A phenylalanine sits on a loop of the molybdopterin synthase sulfur carrier subunit from Basidiomycota, beside several short strands. This protein is the target, and an 86-residue helical minibinder is modelled against that patch. All structures and shifts in binding described here come from calculation, not experiment.

Target: MPSTPTVTVLYFAAASTATGLNSEEIELPTPRPFKLSSLSNLLISRYPGKGLEKVLESSQWSVDAEMVDNPDETVLTGGEEVAVICPVSGG

Starting binder: SLRRRTLNKYQRYLRRIERGEVSDREAMRIIEAVERDLIELRDNGVISEKSFNQYMMAAGIAAASNNNPLGATAYLLKLVIKHLSK

This is the structural model for those sequences.
């Protein structure tokens, strides 16, 4: 039986403050092609009222230490390390 | 080469961080060195303007990660190492 696919999400700076975590393992829900933009929405729904939506709105992303051009076109299959790259200048 | 020397330097920094051999002060100096290196890499055409802007943003994030400065610095290094290894 295949294991349930998961990704590790890394949080830095404002994203870490909003979630209270440096990292988190997230199970990928169905359906079969799970996009990075869908992960963003999932994270927002997990942390309502924490300011994460605003942080993610302006953030870039990396997957397995590679910067992502388009989260809507990036598919996650399990085992990836996903980082939130948020601008924090100006505090 | 500039690419290879940079790659080797960052791999050494990353190993030292992972071994617990780097202070927060040294991590900040590493970030500053990465910023200077990114300018040189862009100026020599090794990385694009887009990549330069992305990694400079990541350096700012590492510098602002007061609760996990070593982890953020390590991730900055991983990003650039991965890029230069392609």
């Amino acid at each position: 039986m295949p294991s349930t696919p998961t990704v590790t999400v890394l949080y830095f700076a404002a994203a870490s403050t909003a979630t209270g975590l440096n990292s988190e393992e997230i199970e990928l829900p169905t359906p079969r092609p799970f996009k990075l933009s869908s992960l963003s929405n999932l994270l927002i729904s997990r942390y309502p009222g924490k300011g994460l939506e605003k942080v993610l709105e302006s953030s870039q992303w990396s997957v397995d230490a590679e910067m992502v051009d388009n989260p809507d076109e990036t598919v996650l299959t399990g085992g990836e390390e996903v980082a939130v790259i948020c601008p924090v200048s100006g505090g | 080469s500039l690419r290879r020397r940079t790659l080797n330097k960052y791999q050494r920094y990353l190993r030292r961080i992972e071994r617990g051999e780097v202070s927060d002060r040294e991590a900040m100096r590493i970030i500053e060195a990465v910023e200077r290196d990114l300018i040189e890499l862009r100026d020599n055409g090794v990385i694009s303007e887009k990549s330069f802007n992305q990694y400079m943003m990541a350096a700012g994030i590492a510098a602002a990660s007061n609760n996990n400065p070593l982890g953020a610095t390590a991730y900055l290094l991983k990003l650039v190492i991965k890029h230069l290894s392609k």

The binder's third and fourth helices, and the loop between them, face target Phe12 and its surroundings. Swaps always refer to the binder, and each variant is built from and compared with the current lead, initially the starting design.

## Variant 1

The swaps are p.Ile61Arg, p.Asn68Asp, p.Gly71Ser and p.Lys82Phe. Binder Ile61 rests on target Phe12, Ile85 and Cys86, Asn68 meets target Asn22, and Gly71 grazes target Phe12. Binder Lys82 forms a salt bridge with target Glu66 and a hydrogen bond to the target's Asp64 backbone.

A large loss is predicted, with no reliable pose. Phenylalanine cannot make lysine's polar bonds, and arginine may suit the nonpolar patch poorly.

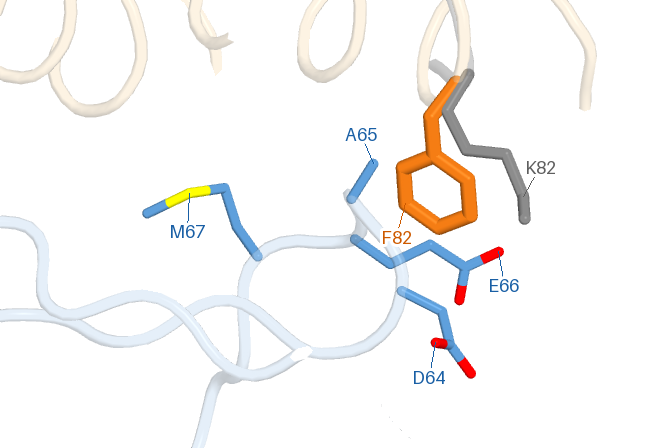
The p.Lys82Phe swap, overlaid on the earlier pose near target Asp64, Glu66 and Met67, with the old side chain gray, the new orange and target residues blue. Only one of the repeated predictions is pictured each time, with dashes for its possible hydrogen bonds; a bond that most other predictions lack is treated as absent in the text.

## Variant 2

Here p.Lys50Glu, p.Ala72Ser and p.Lys78Arg alter a salt bridge to target Asp69, a contact with target Phe12 and a light touch on target Ala65, respectively.

The ranking is essentially unchanged. Binder Glu50 loses its partner, but Arg78 pairs with target Glu81, perhaps compensating. Serine keeps the Phe12 contact.

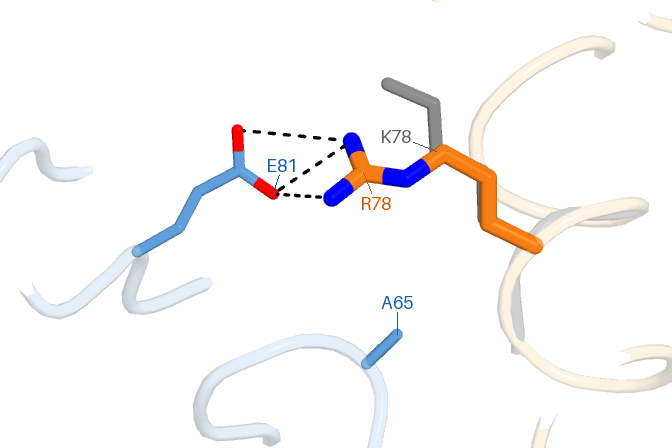
The p.Lys78Arg swap beside target Ala65 and Glu81.

## Variant 3

The swaps p.Lys50Gln, p.Asn68Asp and p.Ala72Thr affect residues touching target Asp69, Asn22 and Phe12, respectively.

This variant is predicted to bind more weakly. Threonine still meets Phe12, but aspartate hardly reaches Asn22, and the salt bridge goes unreplaced, which may explain the difference from variant 2.

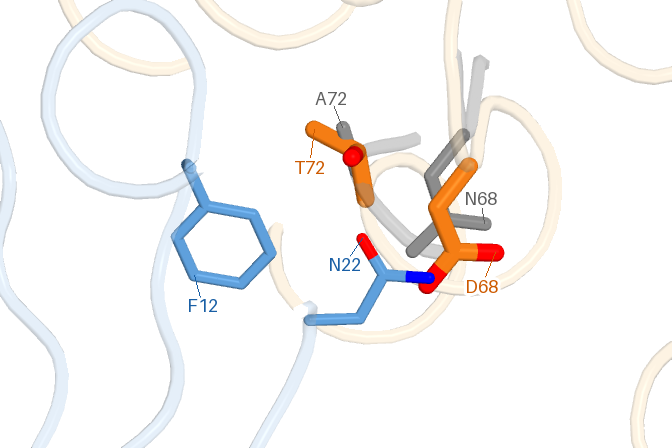
The p.Ala72Thr and p.Asn68Asp swaps with target Phe12 and Asn22.

## Variant 4

This variant combines p.Gln11Glu, p.Ala58Leu, p.Ile61Met and p.Ala64Asn. Binder Gln11 and Ala58 lack steady target contacts, Ile61 covers the Phe12 patch, and Ala64 touches target Val88.

A gain is predicted, and all four swaps enter the current lead. Methionine and asparagine keep their predecessors' partners, leucine reaches target Ile85, and binder Ser65 hydrogen-bonds to the target's Ala13 backbone. Flexible methionine may fit better, though no swap is isolated.

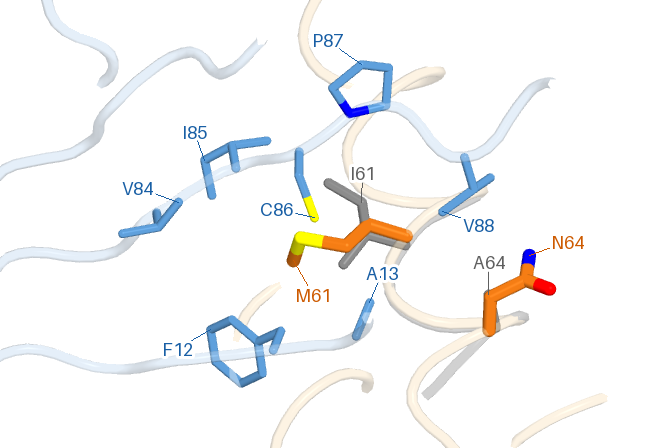
The p.Ile61Met and p.Ala64Asn swaps near target Phe12, Ile85, Cys86 and Val88.

## Variant 5

Next come p.Asn67Phe, p.Tyr75Lys and p.Leu79Gly. Binder Asn67 hydrogen-bonds to target Ser16. Binder Tyr75 lies against target Leu10, Phe12 and Ala83 and hydrogen-bonds to target Ser62, while Leu79 covers target Ala65 and Met67.

The variant ranks far worse and has no dependable pose. Stripping ring and leucine from the fourth helix probably removes important packing.

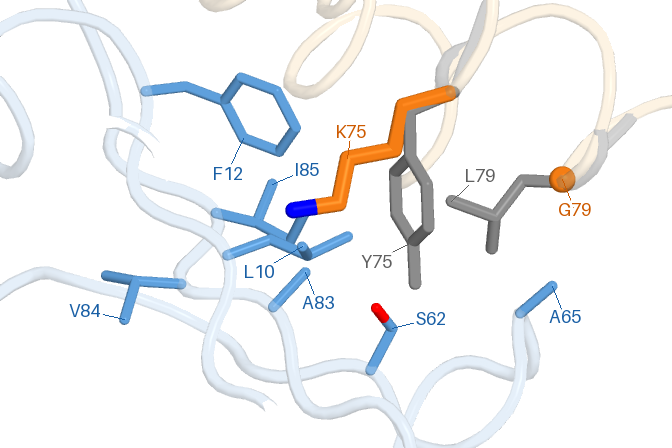
The p.Tyr75Lys and p.Leu79Gly swaps on the earlier pose, near target Leu10, Phe12, Ser62 and Ala65.

## Variant 6

The swaps are p.Met57Val, p.Asn67Arg, p.Lys82Val and p.Lys86Arg. Binder Met57 spans target Gln60, Ile85, Cys86 and Pro87. Binder Asn67 bonds to target Ser16, while Lys82 pairs with target Glu66 and Lys86 brushes it.

Predicted binding falls steeply, and the pose is uncertain. Valine at 82 cannot form the salt bridge, one plausible cause.

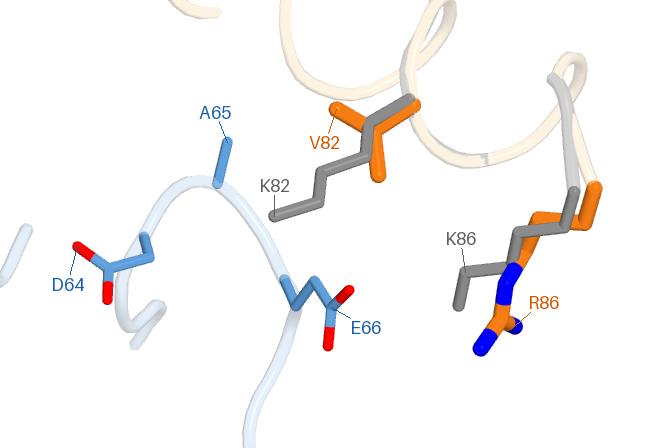
The p.Lys82Val and p.Lys86Arg swaps on the earlier pose, beside target Asp64, Ala65 and Glu66.

## Variant 7

With p.Asn67Gln, p.Ala72Arg and p.Tyr75Phe, the residues changed are those touching target Ser16, Phe12 and Ser62, respectively.

The result is a large predicted loss. Glutamine keeps its hydrogen bond, but phenylalanine lacks the hydroxyl for Ser62. Binder Met57 and Met61 leave target Ile85, suggesting that bulky arginine may shift the fit.

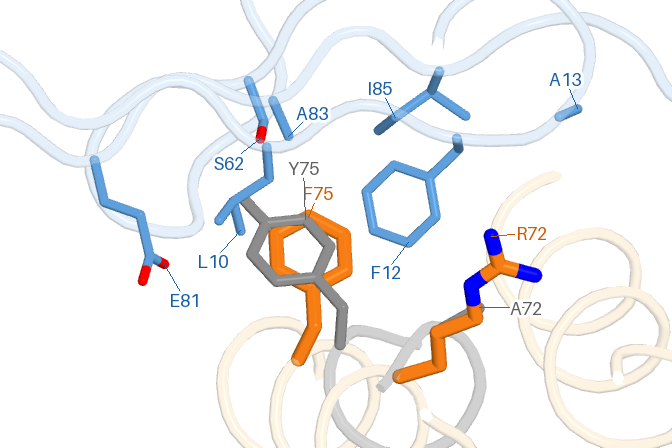
The p.Tyr75Phe and p.Ala72Arg swaps near target Leu10, Phe12 and Ser62.

## Variant 8

The swaps p.Met61Leu, p.Asn64Gln, p.Asn68Leu and p.Lys82Met replace residues on target Phe12, Val88, Asn22 and Glu66, respectively.

Much weaker binding is predicted. Each new side chain still touches that partner, but methionine makes neither lysine's salt bridge nor its backbone bond, and binder Ser65 releases target Ala13. Packing alone seems insufficient.

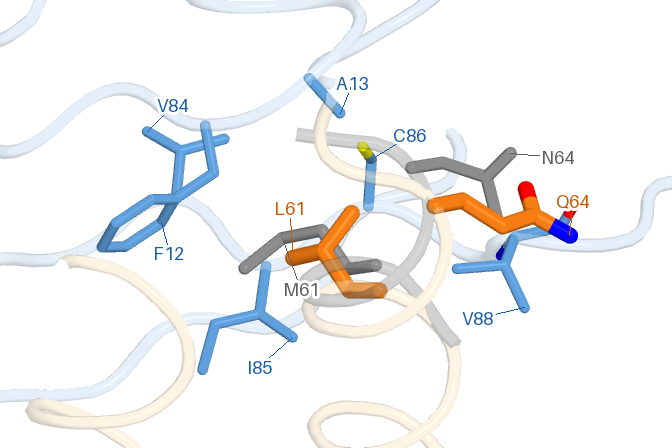
The p.Met61Leu and p.Asn64Gln swaps near target Phe12, Ile85 and Val88.

## Variant 9

This variant carries p.Gln54Asn, p.Met61Lys and p.Ala72Leu. Binder Gln54 hydrogen-bonds to target Gln60 and touches target Met67, while the other two flank target Phe12.

It ranks far worse, without a trustworthy pose. Added charge and bulk beside the ring are possible causes, as is asparagine's shorter reach.

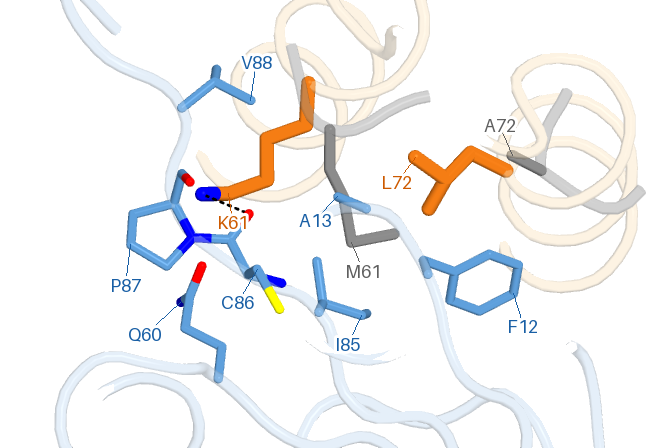
The p.Met61Lys and p.Ala72Leu swaps around target Phe12, Ile85 and Cys86.

## Variant 10

The swaps are p.Met61Gln, p.Lys78Tyr and p.Leu79Met. Binder Met61 sits on target Phe12, Lys78 skims target Ala65, and Leu79 covers target Ala65 and Met67.

A large loss is predicted, and the binder docks differently. Glutamine now bonds to the target's Met67 backbone while tyrosine takes Phe12, apparently a poorer arrangement.

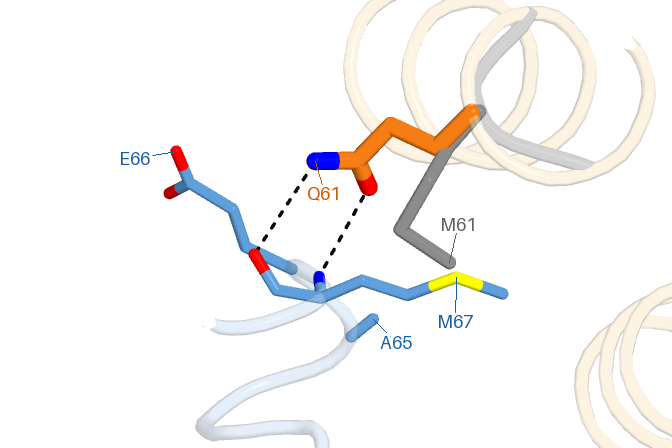
The p.Met61Gln swap near target Ala65, Glu66 and Met67, with the old binder overlaid on the new pose.

## Variant 11

Along the third helix, p.Met57Thr, p.Met61Asn and p.Asn64Glu alter residues covering the target from Ile85 to Val88.

Predicted binding holds about level. Threonine retains only Ile85 and glutamate stays on Val88. Asparagine keeps methionine's partners and hydrogen-bonds to the target's Cys86 backbone, which may offset lost packing.

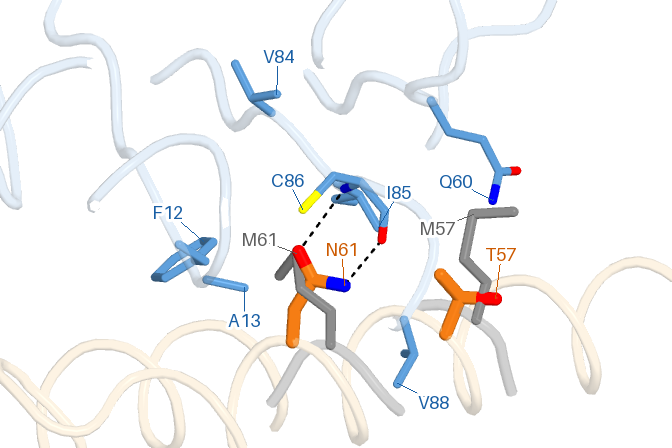
The p.Met61Asn and p.Met57Thr swaps near target Phe12, Ile85 and Cys86.

## Variant 12

The swaps p.Met57Tyr, p.Ser65Val, p.Asn68Leu and p.Lys82Asn change contacts with target Pro87, Ala13, Asn22 and Glu66, respectively.

The ranking is far worse. Tyrosine misses target Cys86, and valine cannot hydrogen-bond to Ala13. Asparagine bonds to the target's Ala65 backbone but forms no salt bridge, so lost polar bonds probably contribute.

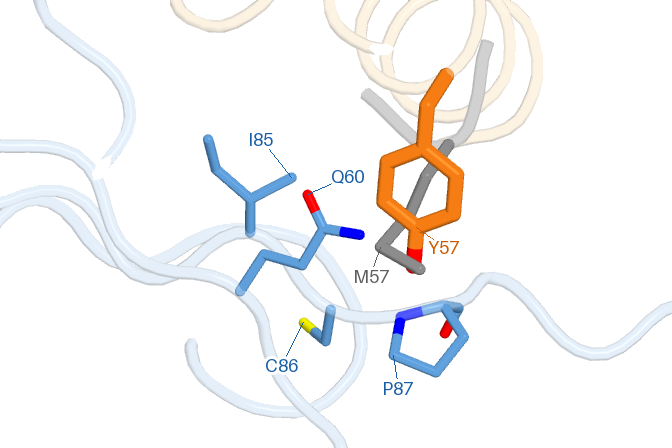
The p.Met57Tyr swap with target Gln60, Ile85, Cys86 and Pro87.

## Variant 13

Here p.Lys50Glu, p.Met57Glu and p.Ala72Tyr replace residues facing target Asp69, Ile85 and Phe12, respectively.

A heavy predicted loss follows, with no convincing pose. Variant 2 tolerates Glu50, so suspicion falls on charge at 57 or bulk at 72.

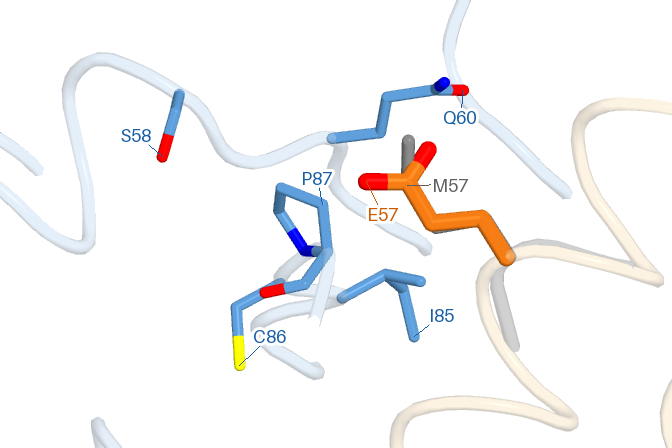
The p.Met57Glu swap on the earlier pose, near target Gln60, Ile85 and Pro87.

## Variant 14

The swaps are p.Met57Phe, p.Asn64Ala and p.Asn66Pro. Binder Met57 reaches from target Gln60 to Pro87, Asn64 touches target Val88, and loop residue Asn66 has no steady partner.

This variant ranks worse. The new residues keep the same partners, so contacts do not explain it. Proline might strain the loop.

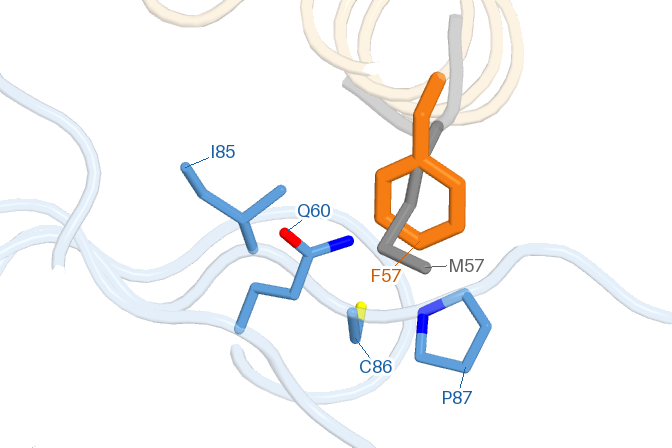
The p.Met57Phe swap against target Gln60, Ile85, Cys86 and Pro87.

## Variant 15

The swaps p.Gln54Asn, p.Met61Phe and p.Tyr75Val affect residues touching target Gln60, Phe12 and Ser62, respectively.

The variant is predicted to bind much more weakly. All three contacts disappear, as does binder Lys50's salt bridge. Asparagine and valine are probably too short, and phenylalanine perhaps too rigid.

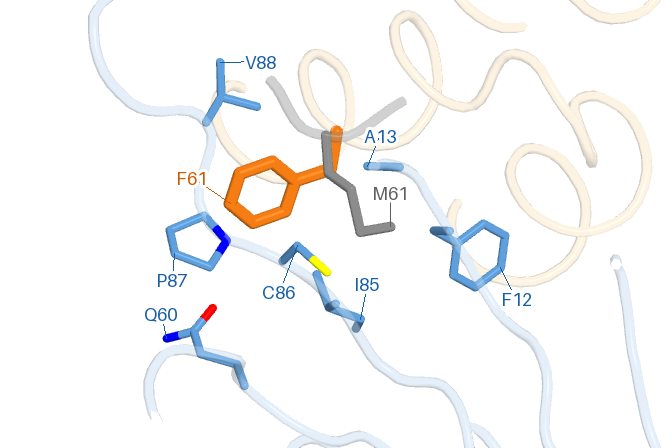
The p.Met61Phe swap near target Phe12, Ile85, Cys86 and Val88.

## Variant 16

This variant combines p.Asn64Arg, p.Asn67Tyr, p.Gly71Ser and p.Leu79Gln, whose original residues meet target Val88, Ser16, Phe12 and Met67, respectively.

It ranks far worse. Tyrosine trades the Ser16 hydrogen bond for one to the target's Gly20 backbone, and glutamine bonds to target Ser62 but leaves Met67. Binder Lys50 also loses its salt bridge. The new bonds apparently cannot compensate.

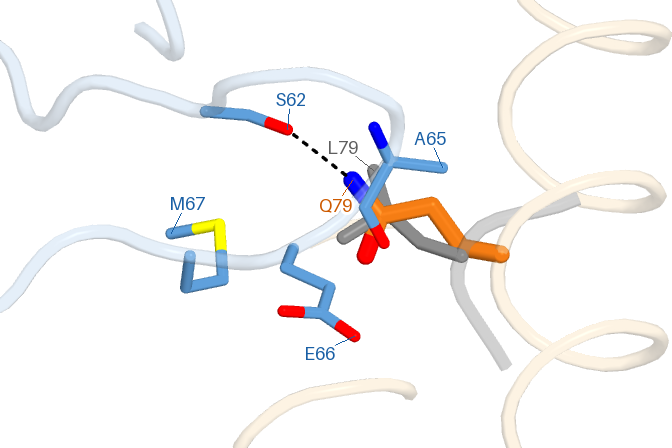
The p.Leu79Gln swap near target Ser62, Ala65 and Met67.

## Variant 17

The swaps are p.Met61Tyr, p.Gly71Met and p.Lys82Ile. Binder Met61 covers target Phe12, Ile85 and Cys86, Gly71 grazes that Phe12, and Lys82 pairs with target Glu66.

Predicted binding drops sharply. Tyrosine turns to target Ala13, abandoning Ile85 and Cys86, while methionine presses on Phe12 and isoleucine forfeits the salt bridge. Added bulk may displace the third helix.

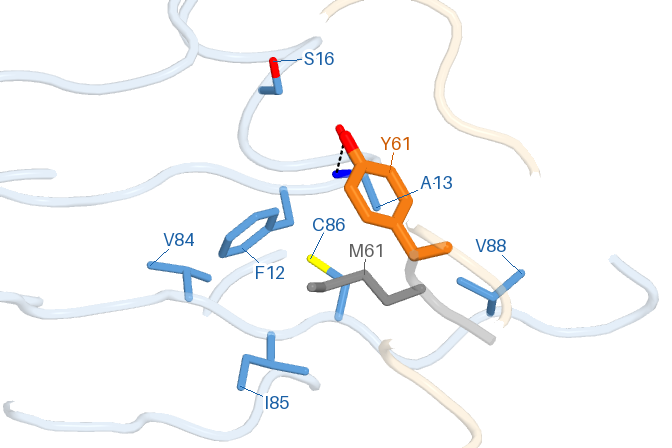
The p.Met61Tyr swap near target Phe12, Ala13 and Ile85.

## Variant 18

With p.Lys50Ser, p.Asn68Leu and p.Leu79Phe, the contacts at issue are target Asp69, Asn22 and Met67, respectively.

A large loss is predicted. Leucine and phenylalanine keep their predecessors' partners, but the salt bridge vanishes and binder Met57 leaves target Gln60. The contacts only partly explain so large a drop.

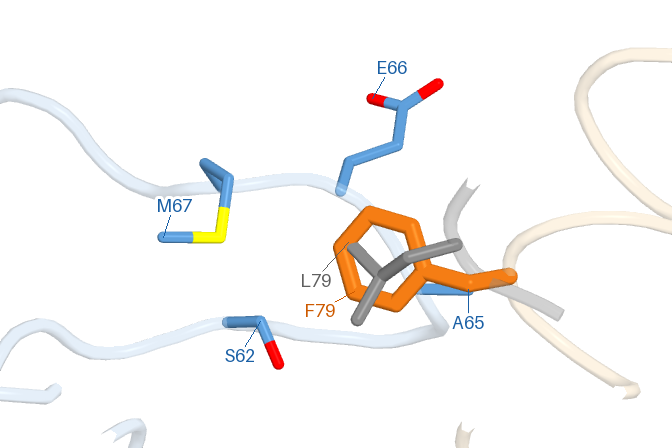
The p.Leu79Phe swap beside target Ala65, Glu66 and Met67.

## Variant 19

The swaps are p.Leu7Lys, p.Leu58Ala and p.Asn64Ala. Binder Leu7, on the first helix, has no steady target contact, Leu58 touches target Ile85, and Asn64 touches target Val88.

The variant is predicted to bind much more tightly and becomes the current lead. Ala58 only skims Ile85, Ala64 keeps Val88, and binder Asn67 gains a hydrogen bond to target Asn22. Helix-favoring alanines may seat the binder better, although Lys7 could contribute indirectly.

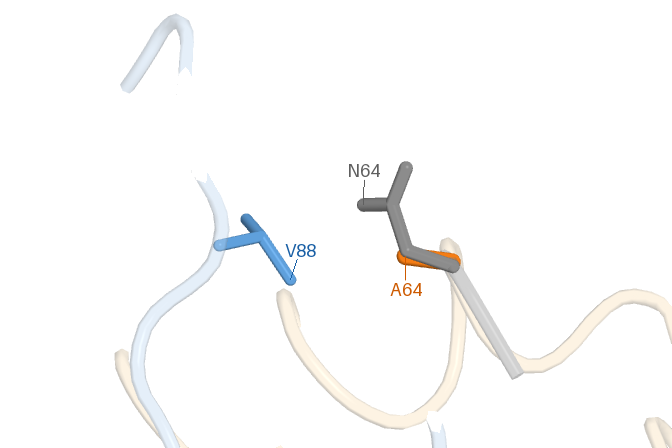
The p.Asn64Ala swap beside target Val88.

## What the target wants

Variant 19 is the best overall, ranking far better than the start with a confidently modelled interface. With both alanines restored, it carries only p.Leu7Lys, p.Gln11Glu and p.Ile61Met.

Final binder: SLRRRTKNKYERYLRRIERGEVSDREAMRIIEAVERDLIELRDNGVISEKSFNQYMMAAGMAAASNNNPLGATAYLLKLVIKHLSK

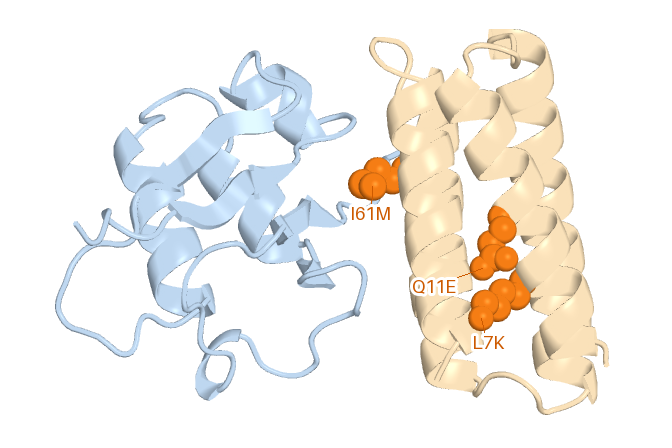
The final complex, with target pale blue, binder pale orange and side chains differing from the start as orange spheres.

Swaps always come in groups, so preferences at individual positions are inferences. The predictions favor binder Met57 and Met61 across target Ile85 and Cys86, although threonine and asparagine are tolerated there in variant 11. Around target Phe12, they favor Met61, small residues at 71 and 72, and Tyr75, whose hydroxyl reaches target Ser62. Binder Leu79 suits target Ala65 and Met67, and alanine suffices against target Val88.

At the rim, they favor binder Lys82 for target Glu66, Gln54 for target Gln60, and Asn67 and Asn68 for target Ser16 and Asn22. Binder Lys50's salt bridge to target Asp69 appears more negotiable. The predictions argue against positive charge at 61, aromatic rings at 57 or 61, bulk at 72, and replacing Tyr75, Leu79 or Lys82.